Antibody Fv design against a Galliscardovia ingluviei nucleotidyl transferase domain protein

The target is the polymerase nucleotidyl transferase domain-containing protein from Galliscardovia ingluviei.

Target sequence, possibly one domain of the protein: MLSVQEIGDIAAPIARKVGVSELYLFGSQAKGTATSSSDIDFIYDFPENLSMSERAQNSRALRAKLREAFGTDVDMIRKTYLTEKKSDPMSELMRVAFVSDLNTYTVYRIV

Starting Fv, with heavy (HC) and light (LC) chains each numbered sequentially: VH: QVQLVQSGAEVKKPGASVKVSCKASGYSSTKLLISWVRQAPGQGLEWMGVITSLGSTLYAQKLQGRVTMTTDTSTSTAYMELRSLRSDDTAVYYCARITRRPTLVWGQGTTVTVSS VL: DIQMTQSPSSLSASVGDRVTITCRASEDIDDVLSWYQQKPGKAPKLLIYAADTLETGVPSRFSGSGSGTDFTLTISSLQPEDFATYYCQQLKGGLTFGQGTKLEIK

A model of the two together, with the target as the first chain:
């Protein structure tokens, strides 16, 4: 089982190479409740100057590289999801539930 | 990861109610963001509603007034109750966890048959 | 409401064939689209999420592509165990499924 520091040391260069401006670890790994079967949870963001197409492509690349590096699936949430209110009631209900859940976790900045 | 195990098949008469359970197991099982989906024989998937980890619900308009979704966090179990059953409520009822990706991870399904 | 339209509604193919199933959204859903496989009497199983990302344990003969409104699921070399119904689903705004594509093996 990897420490928060070890996760950060592996993830940081990957994130920087794909153009990530911010990366955070959260969830059971950040809480210290992770097991060997736990997913690794990240919040990430890109610089403002990337196009929608570039962000989508780089997000998929980031996910693929992190899955390979850790040998497990990863959960990745764009930082803008935390603040962008959705007009669709179901999407907003899901977003509010996630943000409320996130406030119960320790969040560690990696990049 | 998280697995969802649903309660067993039910046979009901028109006018009755049914309550299907969905137990989450695994290390993320204390967070229940659950959608319910049903599938009538030979038909596609029909969304029924969602319950959030905060206990807030949103139901499909067609089912508003007949459905109640609840959770019991102490047992990591979600429930869906459908009242005033009709024969066209015959379906397989699925619970599905909404992940942070987002994706759906499905339970095994519960067959509910409504017949006289 | 975002409508999801799958094409074709059914198809027959032989083992070893390359098959393609398409899904069209009524509005831009970015890449927030998943593909599911459902065999008779079983719950749907996740194959692909984020339009092109393979779920852990899914064979590499499955692939997805697309963004915006037009999406494709491809099976590069059809196997006997691939007969099933396939559904796309968007999670950008609400939860909307395509109507399904039944794949029959000759």
């Amino acid at each position: 089982m990897l420490s928060v520091q070890e996760i950060g040391d592996i993830a940081a260069p990957i994130a920087r190479k794909v153009g990530v401006s911010e990366l955070y670890l959260f969830g059971s790994q950040a809480k210290g409740t992770a097991t060997s079967s736990s997913d690794i949870d990240f919040i990430y963001d890109f610089p403002e100057n990337l196009s929608m197409s570039e962000r989508a492509q780089n997000s998929r690349a980031l996910r693929a590289k992190l899955r390979e590096a850790f040998g497990t699936d990863v959960d990745m949430i764009r930082k803008t999801y935390l603040t962008e209110k959705k007009s669709d009631p179901m999407s907003e209900l899901m977003r509010v539930a996630f943000v409320s859940d996130l406030n119960t976790y320790t969040v560690y900045r990696i990049v | 990861q998280v697995q969802l195990v649903q309660s067993g098949a039910e046979v009901k008469k028109p006018g009755a109610s049914v309550k299907v359970s969905c137990k989450a197991s695994g290390y993320s099982s204390t967070k229940l963001l659950i959608s319910w989906v049903r599938q009538a024989p030979g038909q596609g998937l029909e969304w029924m509603g969602v319950i959030t980890s905060l206990g807030s619900t949103l139901y499909a308009q067609k089912l508003q007034g007949r459905v109640t979704m609840t959770t019991d966090t102490s047992t990591s179990t979600a429930y869906m109750e459908l009242r005033s059953l009709r024969s066209d409520d015959t379906a397989v009822y699925y619970c599905a966890r909404i992940t942070r990706r987002p994706t759906l991870v499905w339970g095994q399904g519960t067959t509910v048959t409504v017949s006289s | 409401d975002i409508q999801m339209t799958q094409s074709p509604s059914s198809l027959s193919a032989s083992v070893g064939d390359r098959v393609t199933i398409t899904c069209r959204a009524s509005e831009d859903i970015d890449d927030v689209l998943s593909w599911y496989q459902q065999k008779p009497g079983k719950a749907p199983k996740l194959l692909i999420y984020a339009a092109d990302t393979l779920e852990t344990g899914v064979p590499s003969r499955f692939s997805g592509s697309g963004s915006g409104t037009d999406f494709t699921l491809t099976i590069s070399s059809l196997q006997p165990e691939d007969f099933a119904t396939y559904y796309c689903q968007q999670l950008k705004g609400g939860l909307t499924f395509g109507q399904g594509t039944k794949l029959e093996i000759k």

Every structure and binding outcome described here comes from computational prediction, not measurement.

The first mutant, LC G94F in CDR-L3, ranks lower than the starting design. The glycine only grazes the target's M90, and with phenylalanine the complex cannot be modelled with confidence. The ring may be too bulky for this spot.

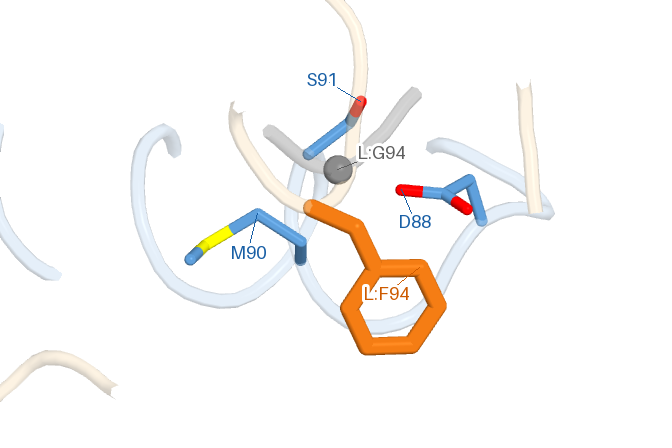
LC G94F beside target D88, M90 and S91, with the old side chain gray, the new one orange and target residues blue. Here and below, any dashes link polar atoms that lie close in one sampled model; the text follows the consensus of the predictions, so the two can differ.

At the same position, LC G94V comes out ahead in the prediction and becomes the best design so far. Valine also just brushes target M90, and LC L95 loses its packing on that methionine, so the contacts do not explain the gain. A small branched side chain may steady the loop without crowding it.

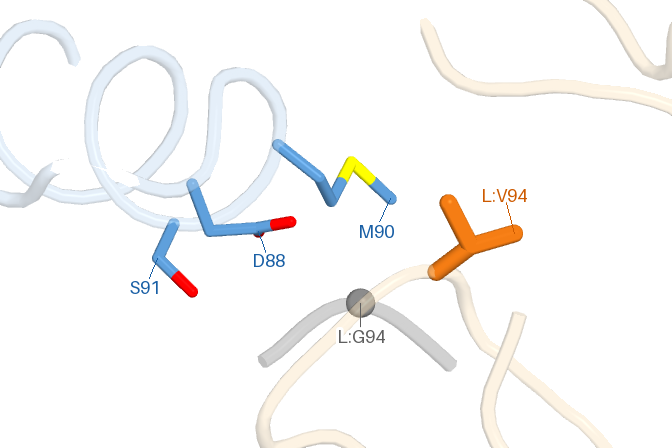
LC G94V with target D88, M90 and S91.

With HC S29F in CDR-H1, predicted affinity increases, and the edit is kept. Neither serine nor phenylalanine makes a steady target contact, but the pose shifts. HC I98 now packs against target F98 and HC P102 against Y81, while HC R100 trades packing on F98 for a hydrogen bond to Y105. HC L33 and HC V50 lose contact with target M94 and M90, respectively. The benefit appears indirect, perhaps arising from how the Fv sits.

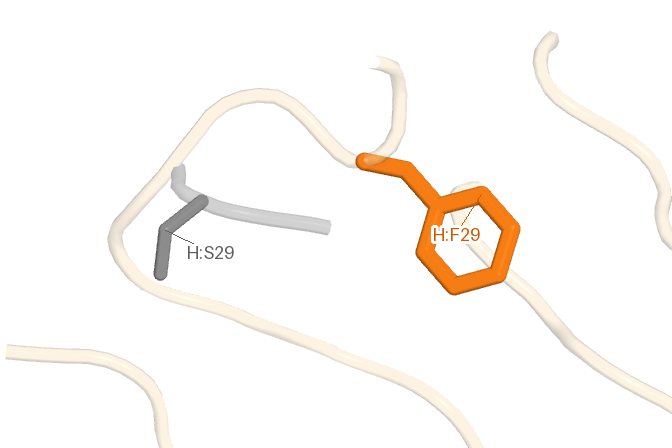
HC S29F, with the old binder laid onto the new pose and no target residue near enough to draw.

The double mutant HC L58G with LC K92P is predicted to bind more weakly than the best design so far. In CDR-H2, the leucine rests against target M90 and L93, which glycine hardly reaches. In CDR-L3, the lysine's packing on target K86 gives way to a backbone hydrogen bond from the proline position to S91. Contacts with target Y81 and F98 are lost elsewhere. Removing hydrophobic cover is a plausible cost, though the two edits cannot be judged separately.

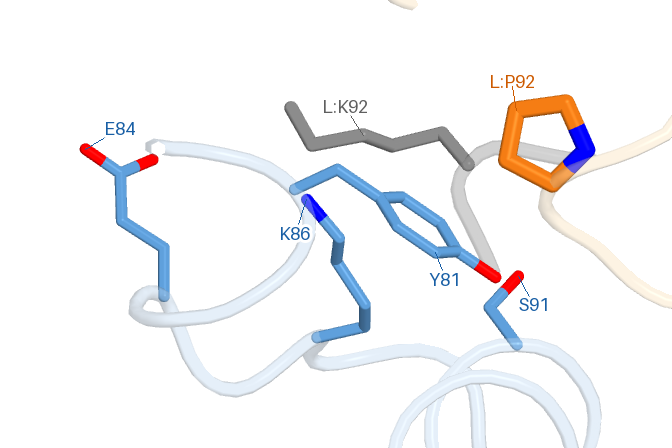
LC K92P with target Y81, E84, K86 and S91.

Combining LC D28E and LC L91Q also ranks lower. The CDR-L1 aspartate lies against target M52, whereas the longer glutamate finds no steady partner. In CDR-L3, the leucine's backbone hydrogen bond to target Y81 is replaced by glutamine packing on M94. The pose shifts, and HC P102 leaves Y81 too. A polar amide may suit the methionine poorly, but either edit could be responsible.

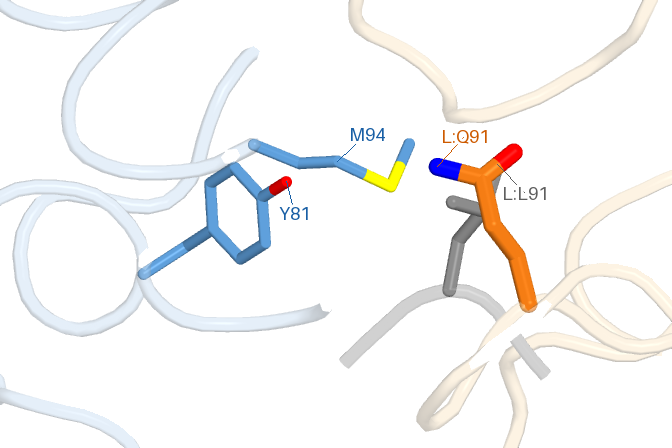
LC L91Q with target Y81 and M94.

The reversion LC V94G comes out far behind in the prediction. In the best design so far, this valine packs against target M90, S91 and M94 and makes a backbone hydrogen bond to S91. Glycine leaves no reliable pose, which suggests that the valine matters more now that HC F29 is present.

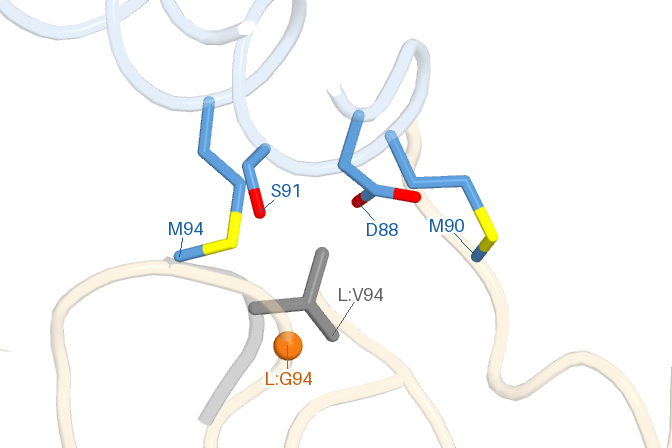
LC V94G laid onto the earlier design's pose, with target D88, M90, S91 and M94.

LC K92Y leaves predicted affinity about the same and is not kept. The lysine's contact with target K86 is exchanged for glancing tyrosine contacts with Y81 and S91, and HC I98 comes away from target F98. The ring seems to find little surface to bury.

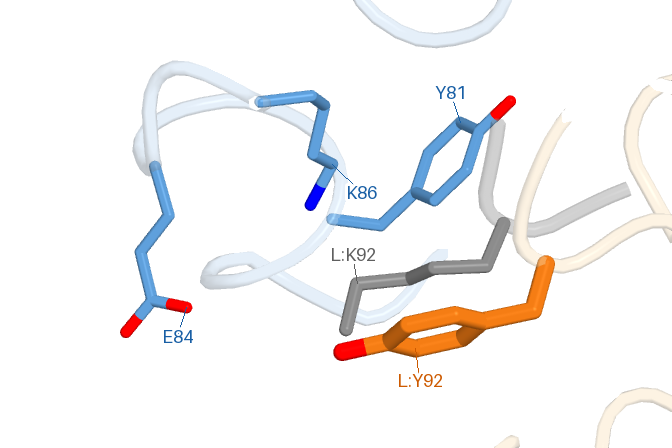
LC K92Y with target Y81, E84 and K86.

Next door, LC G93D is far inferior by the score. The glycine sits lightly against target S91 and M94, and the aspartate mutant has no trustworthy pose. A carboxylate here could be repelled by target D88 or be poorly solvated beside the methionine.

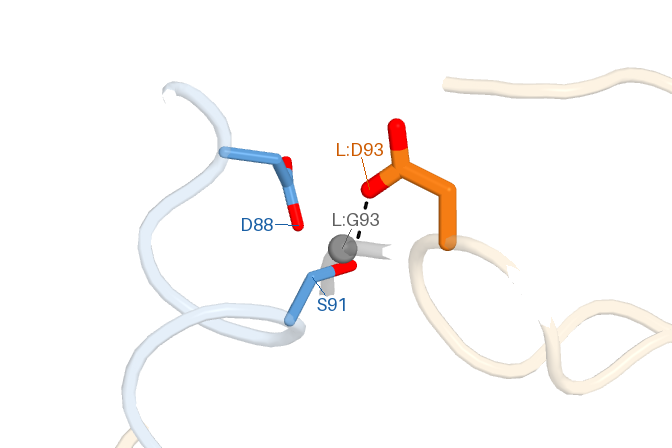
LC G93D with target D88 and S91.

Predicted affinity decreases with LC V94N. Asparagine keeps only a faint contact with target M90, giving up the valine's packing on S91 and M94 and its backbone hydrogen bond. The pose shifts, and HC L58 comes off target L93. Since glycine, phenylalanine and asparagine all fare worse than valine, this position appears to favor a compact, nonpolar side chain.

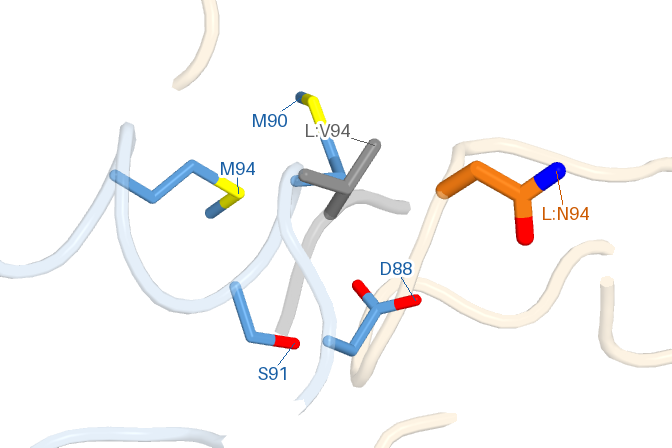
LC V94N with target D88, M90, S91 and M94.

HC I98P together with LC Y49R ranks far lower. Beforehand, the CDR-H3 isoleucine packs on target F98, and the framework tyrosine lightly contacts target R63 and R67. No dependable pose remains afterwards. Proline could distort the loop, and arginine would bring positive charge up to target arginines, but the pair does not reveal which matters.

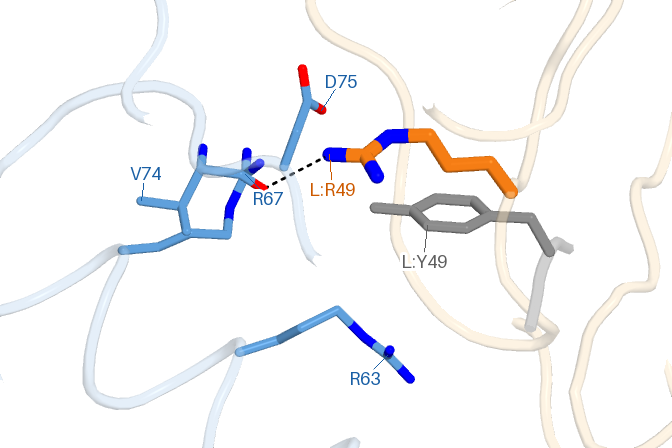
LC Y49R with target R63, R67, V74 and D75.

The CDR-L3 pair LC G93A and LC L95F is about level in the prediction and is not carried forward. Alanine skims target D88, M90 and S91, where glycine skimmed S91 and M94. Phenylalanine packs on both M90 and M94, while the leucine hardly met M94. As the pose shifts, HC V50 gains hydrophobic contacts, but HC L58 loses target L93 and HC I98 loses F98. The gains and losses may cancel.

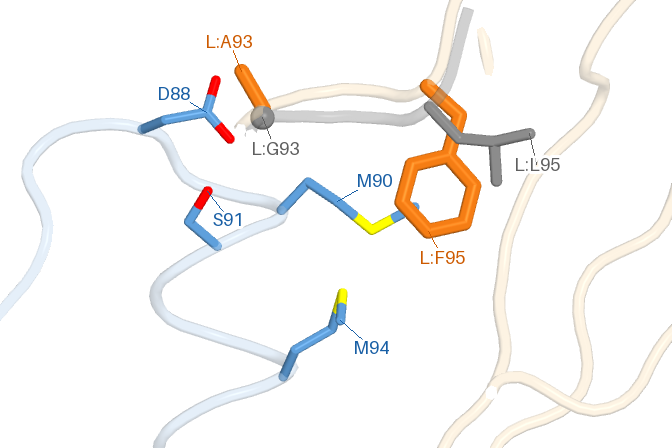
LC G93A and LC L95F, with the old binder laid onto the new pose, beside target D88, M90, S91 and M94.

LC T53W in CDR-L2 makes little difference to predicted binding, so threonine stays. The threonine packs against target R63 and hydrogen-bonds to it; tryptophan instead lies on A64 and R67 in a shifted pose. This looks like an even trade of a polar contact for a broader surface along the same helix.

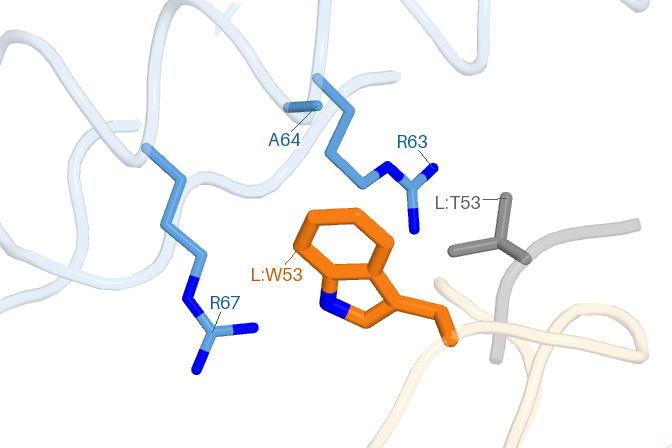
LC T53W with target R63, A64 and R67.

HC R100F in CDR-H3 ranks about the same and is set aside. The arginine forms salt bridges with target D41 and D101 and both packs on and hydrogen-bonds to Y105. Phenylalanine settles among target F26, F98, L102 and Y105. Hydrophobic packing can apparently make up for the charged contacts here.

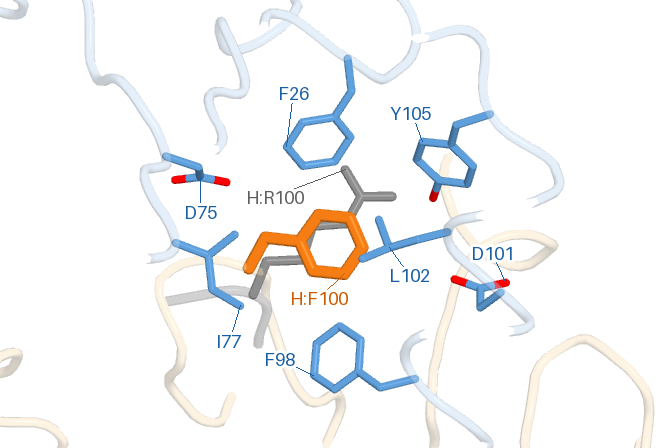
HC R100F with target F26, D75, I77, F98, D101, L102 and Y105.

The mutant carrying HC S56N and HC P102F is predicted to bind more tightly, and both edits enter the best design so far. In CDR-H2, serine has no steady contact, while asparagine just reaches target L93. In CDR-H3, phenylalanine keeps the proline's packing on target Y81 and adds M94. The pose shifts, bringing HC L33 onto target M94 and HC V50 onto M90, at the expense of some other packing. An aromatic ring suits a tyrosine and methionine surface, although neither edit is tested alone.

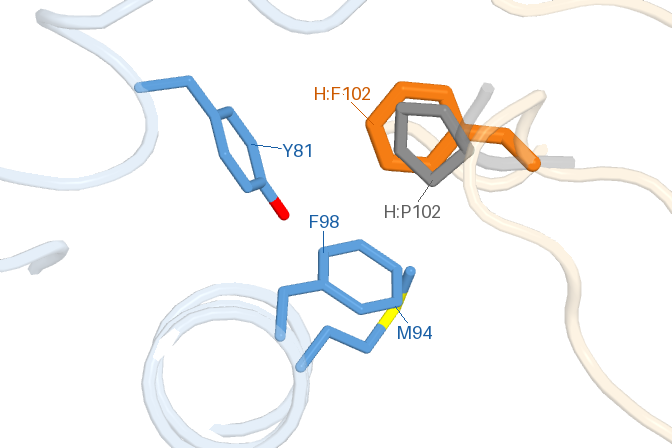
HC P102F with target Y81, M94 and F98.

Predicted affinity is essentially unchanged by LC L54Q in CDR-L2, and the edit is dropped. Leucine and glutamine make the same backbone hydrogen bond to target R67, which probably explains why the side chain matters little.

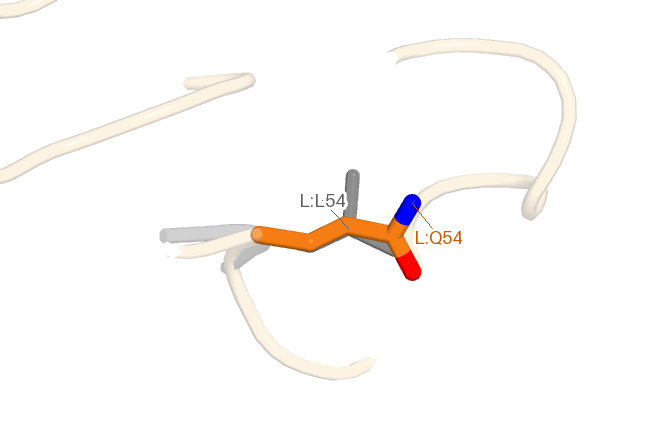
LC L54Q, with no target residue close enough to draw.

HC R100L is superior by the score and is carried forward. By this stage the arginine packs on target F26 and F98 and forms salt bridges with D41, D75 and D101. Leucine gives up the bridges, keeps both aromatic contacts and adds packing on D75 and I77. HC F29 now also reaches target F26, F98 and D101, though HC L33 leaves M94. The salt bridges may not repay the cost of burying a charge, and a smaller residue may leave room for HC F29. Phenylalanine only matched arginine, but in an earlier background, so it is not directly comparable with leucine.

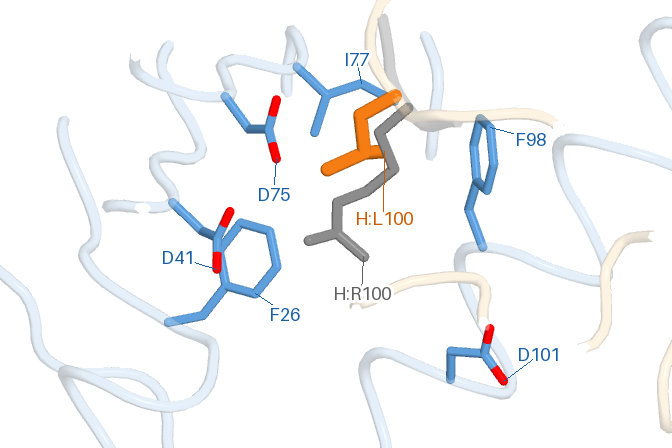
HC R100L with target F26, D41, D75, I77, F98 and D101.

HC T57F in CDR-H2 comes out roughly even in the prediction and is not adopted. Both residues make only marginal contact with target L93, so the ring probably buries little. Nearby, HC L54 gains packing on target V96 and HC L58 on L93, without a clear benefit.

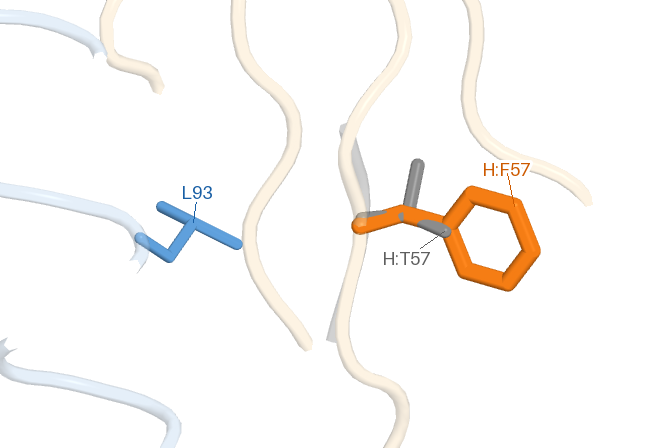
HC T57F with target L93.

With LC L91F, predicted affinity decreases sharply. Phenylalanine packs on target M90 and M94 just as leucine does, and HC N56 loses its contact with L93. These changes hardly account for so large a drop; the bigger ring may strain the packing around CDR-L3.

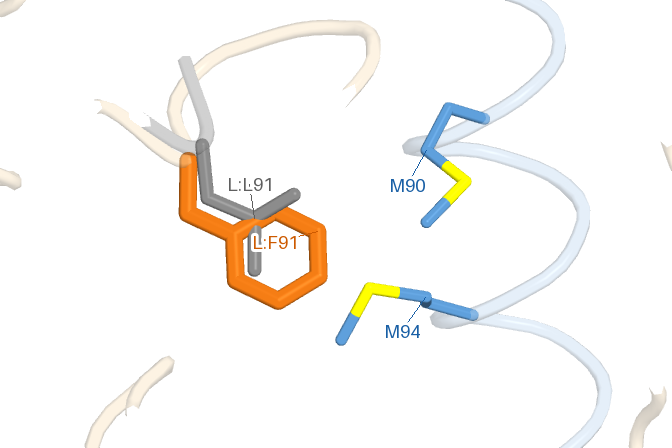
LC L91F with target M90 and M94.

The best design overall carries HC S29F, HC S56N, HC R100L, HC P102F and LC G94V. It ranks far higher than the starting design, and its interface is predicted with confidence.

Final sequence: VH: QVQLVQSGAEVKKPGASVKVSCKASGYSFTKLLISWVRQAPGQGLEWMGVITSLGNTLYAQKLQGRVTMTTDTSTSTAYMELRSLRSDDTAVYYCARITLRFTLVWGQGTTVTVSS VL: DIQMTQSPSSLSASVGDRVTITCRASEDIDDVLSWYQQKPGKAPKLLIYAADTLETGVPSRFSGSGSGTDFTLTISSLQPEDFATYYCQQLKGVLTFGQGTKLEIK

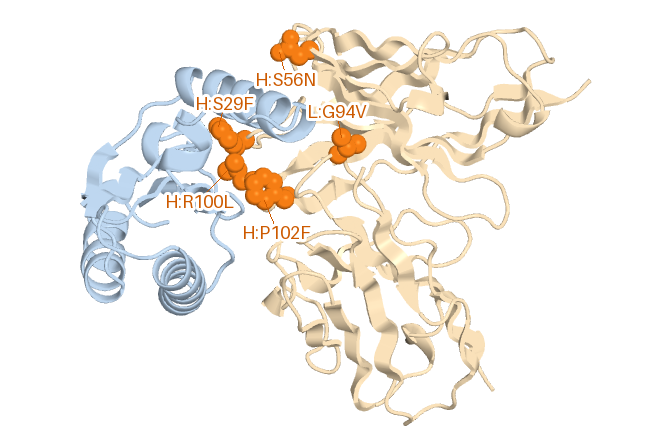
The whole final complex, with the target pale blue, the binder pale orange and side chains that differ from the start as orange spheres.

The predictions favor a binder that covers two adjoining hydrophobic areas of this target. The first, around F26, I77, F98, L102 and Y105, takes an aromatic ring at HC 29 and leucine at HC 100, which is preferred to arginine despite the aspartates nearby. The second is the helix face bearing M90, L93, M94 and A97. It is met by moderately sized side chains at HC V50, HC T52, HC L58, HC I98, LC L91 and LC V94. HC F102 links the two areas by packing on target Y81, M94 and F98, and is favored in combination with HC N56.

Charged and polar contacts line the edge of the final model. HC R101 pairs with target D73 and D75, LC D31 pairs with R60, and LC Y49 hydrogen-bonds to R67 and D73. The first two positions are not varied, so their importance is inferred from the structure alone.

The predictions argue against phenylalanine at LC 91 or LC 94, glycine or asparagine at LC 94, and aspartate at LC 93. They also disfavor HC G58 with LC P92, LC E28 with LC Q91, and HC P98 with LC R49, each judged only as a pair. Tyrosine at LC 92, tryptophan at LC 53 and phenylalanine at HC 57 are tolerated but bring no predicted gain, so extra bulk seems useful only where there is hydrophobic target surface and room to reach it.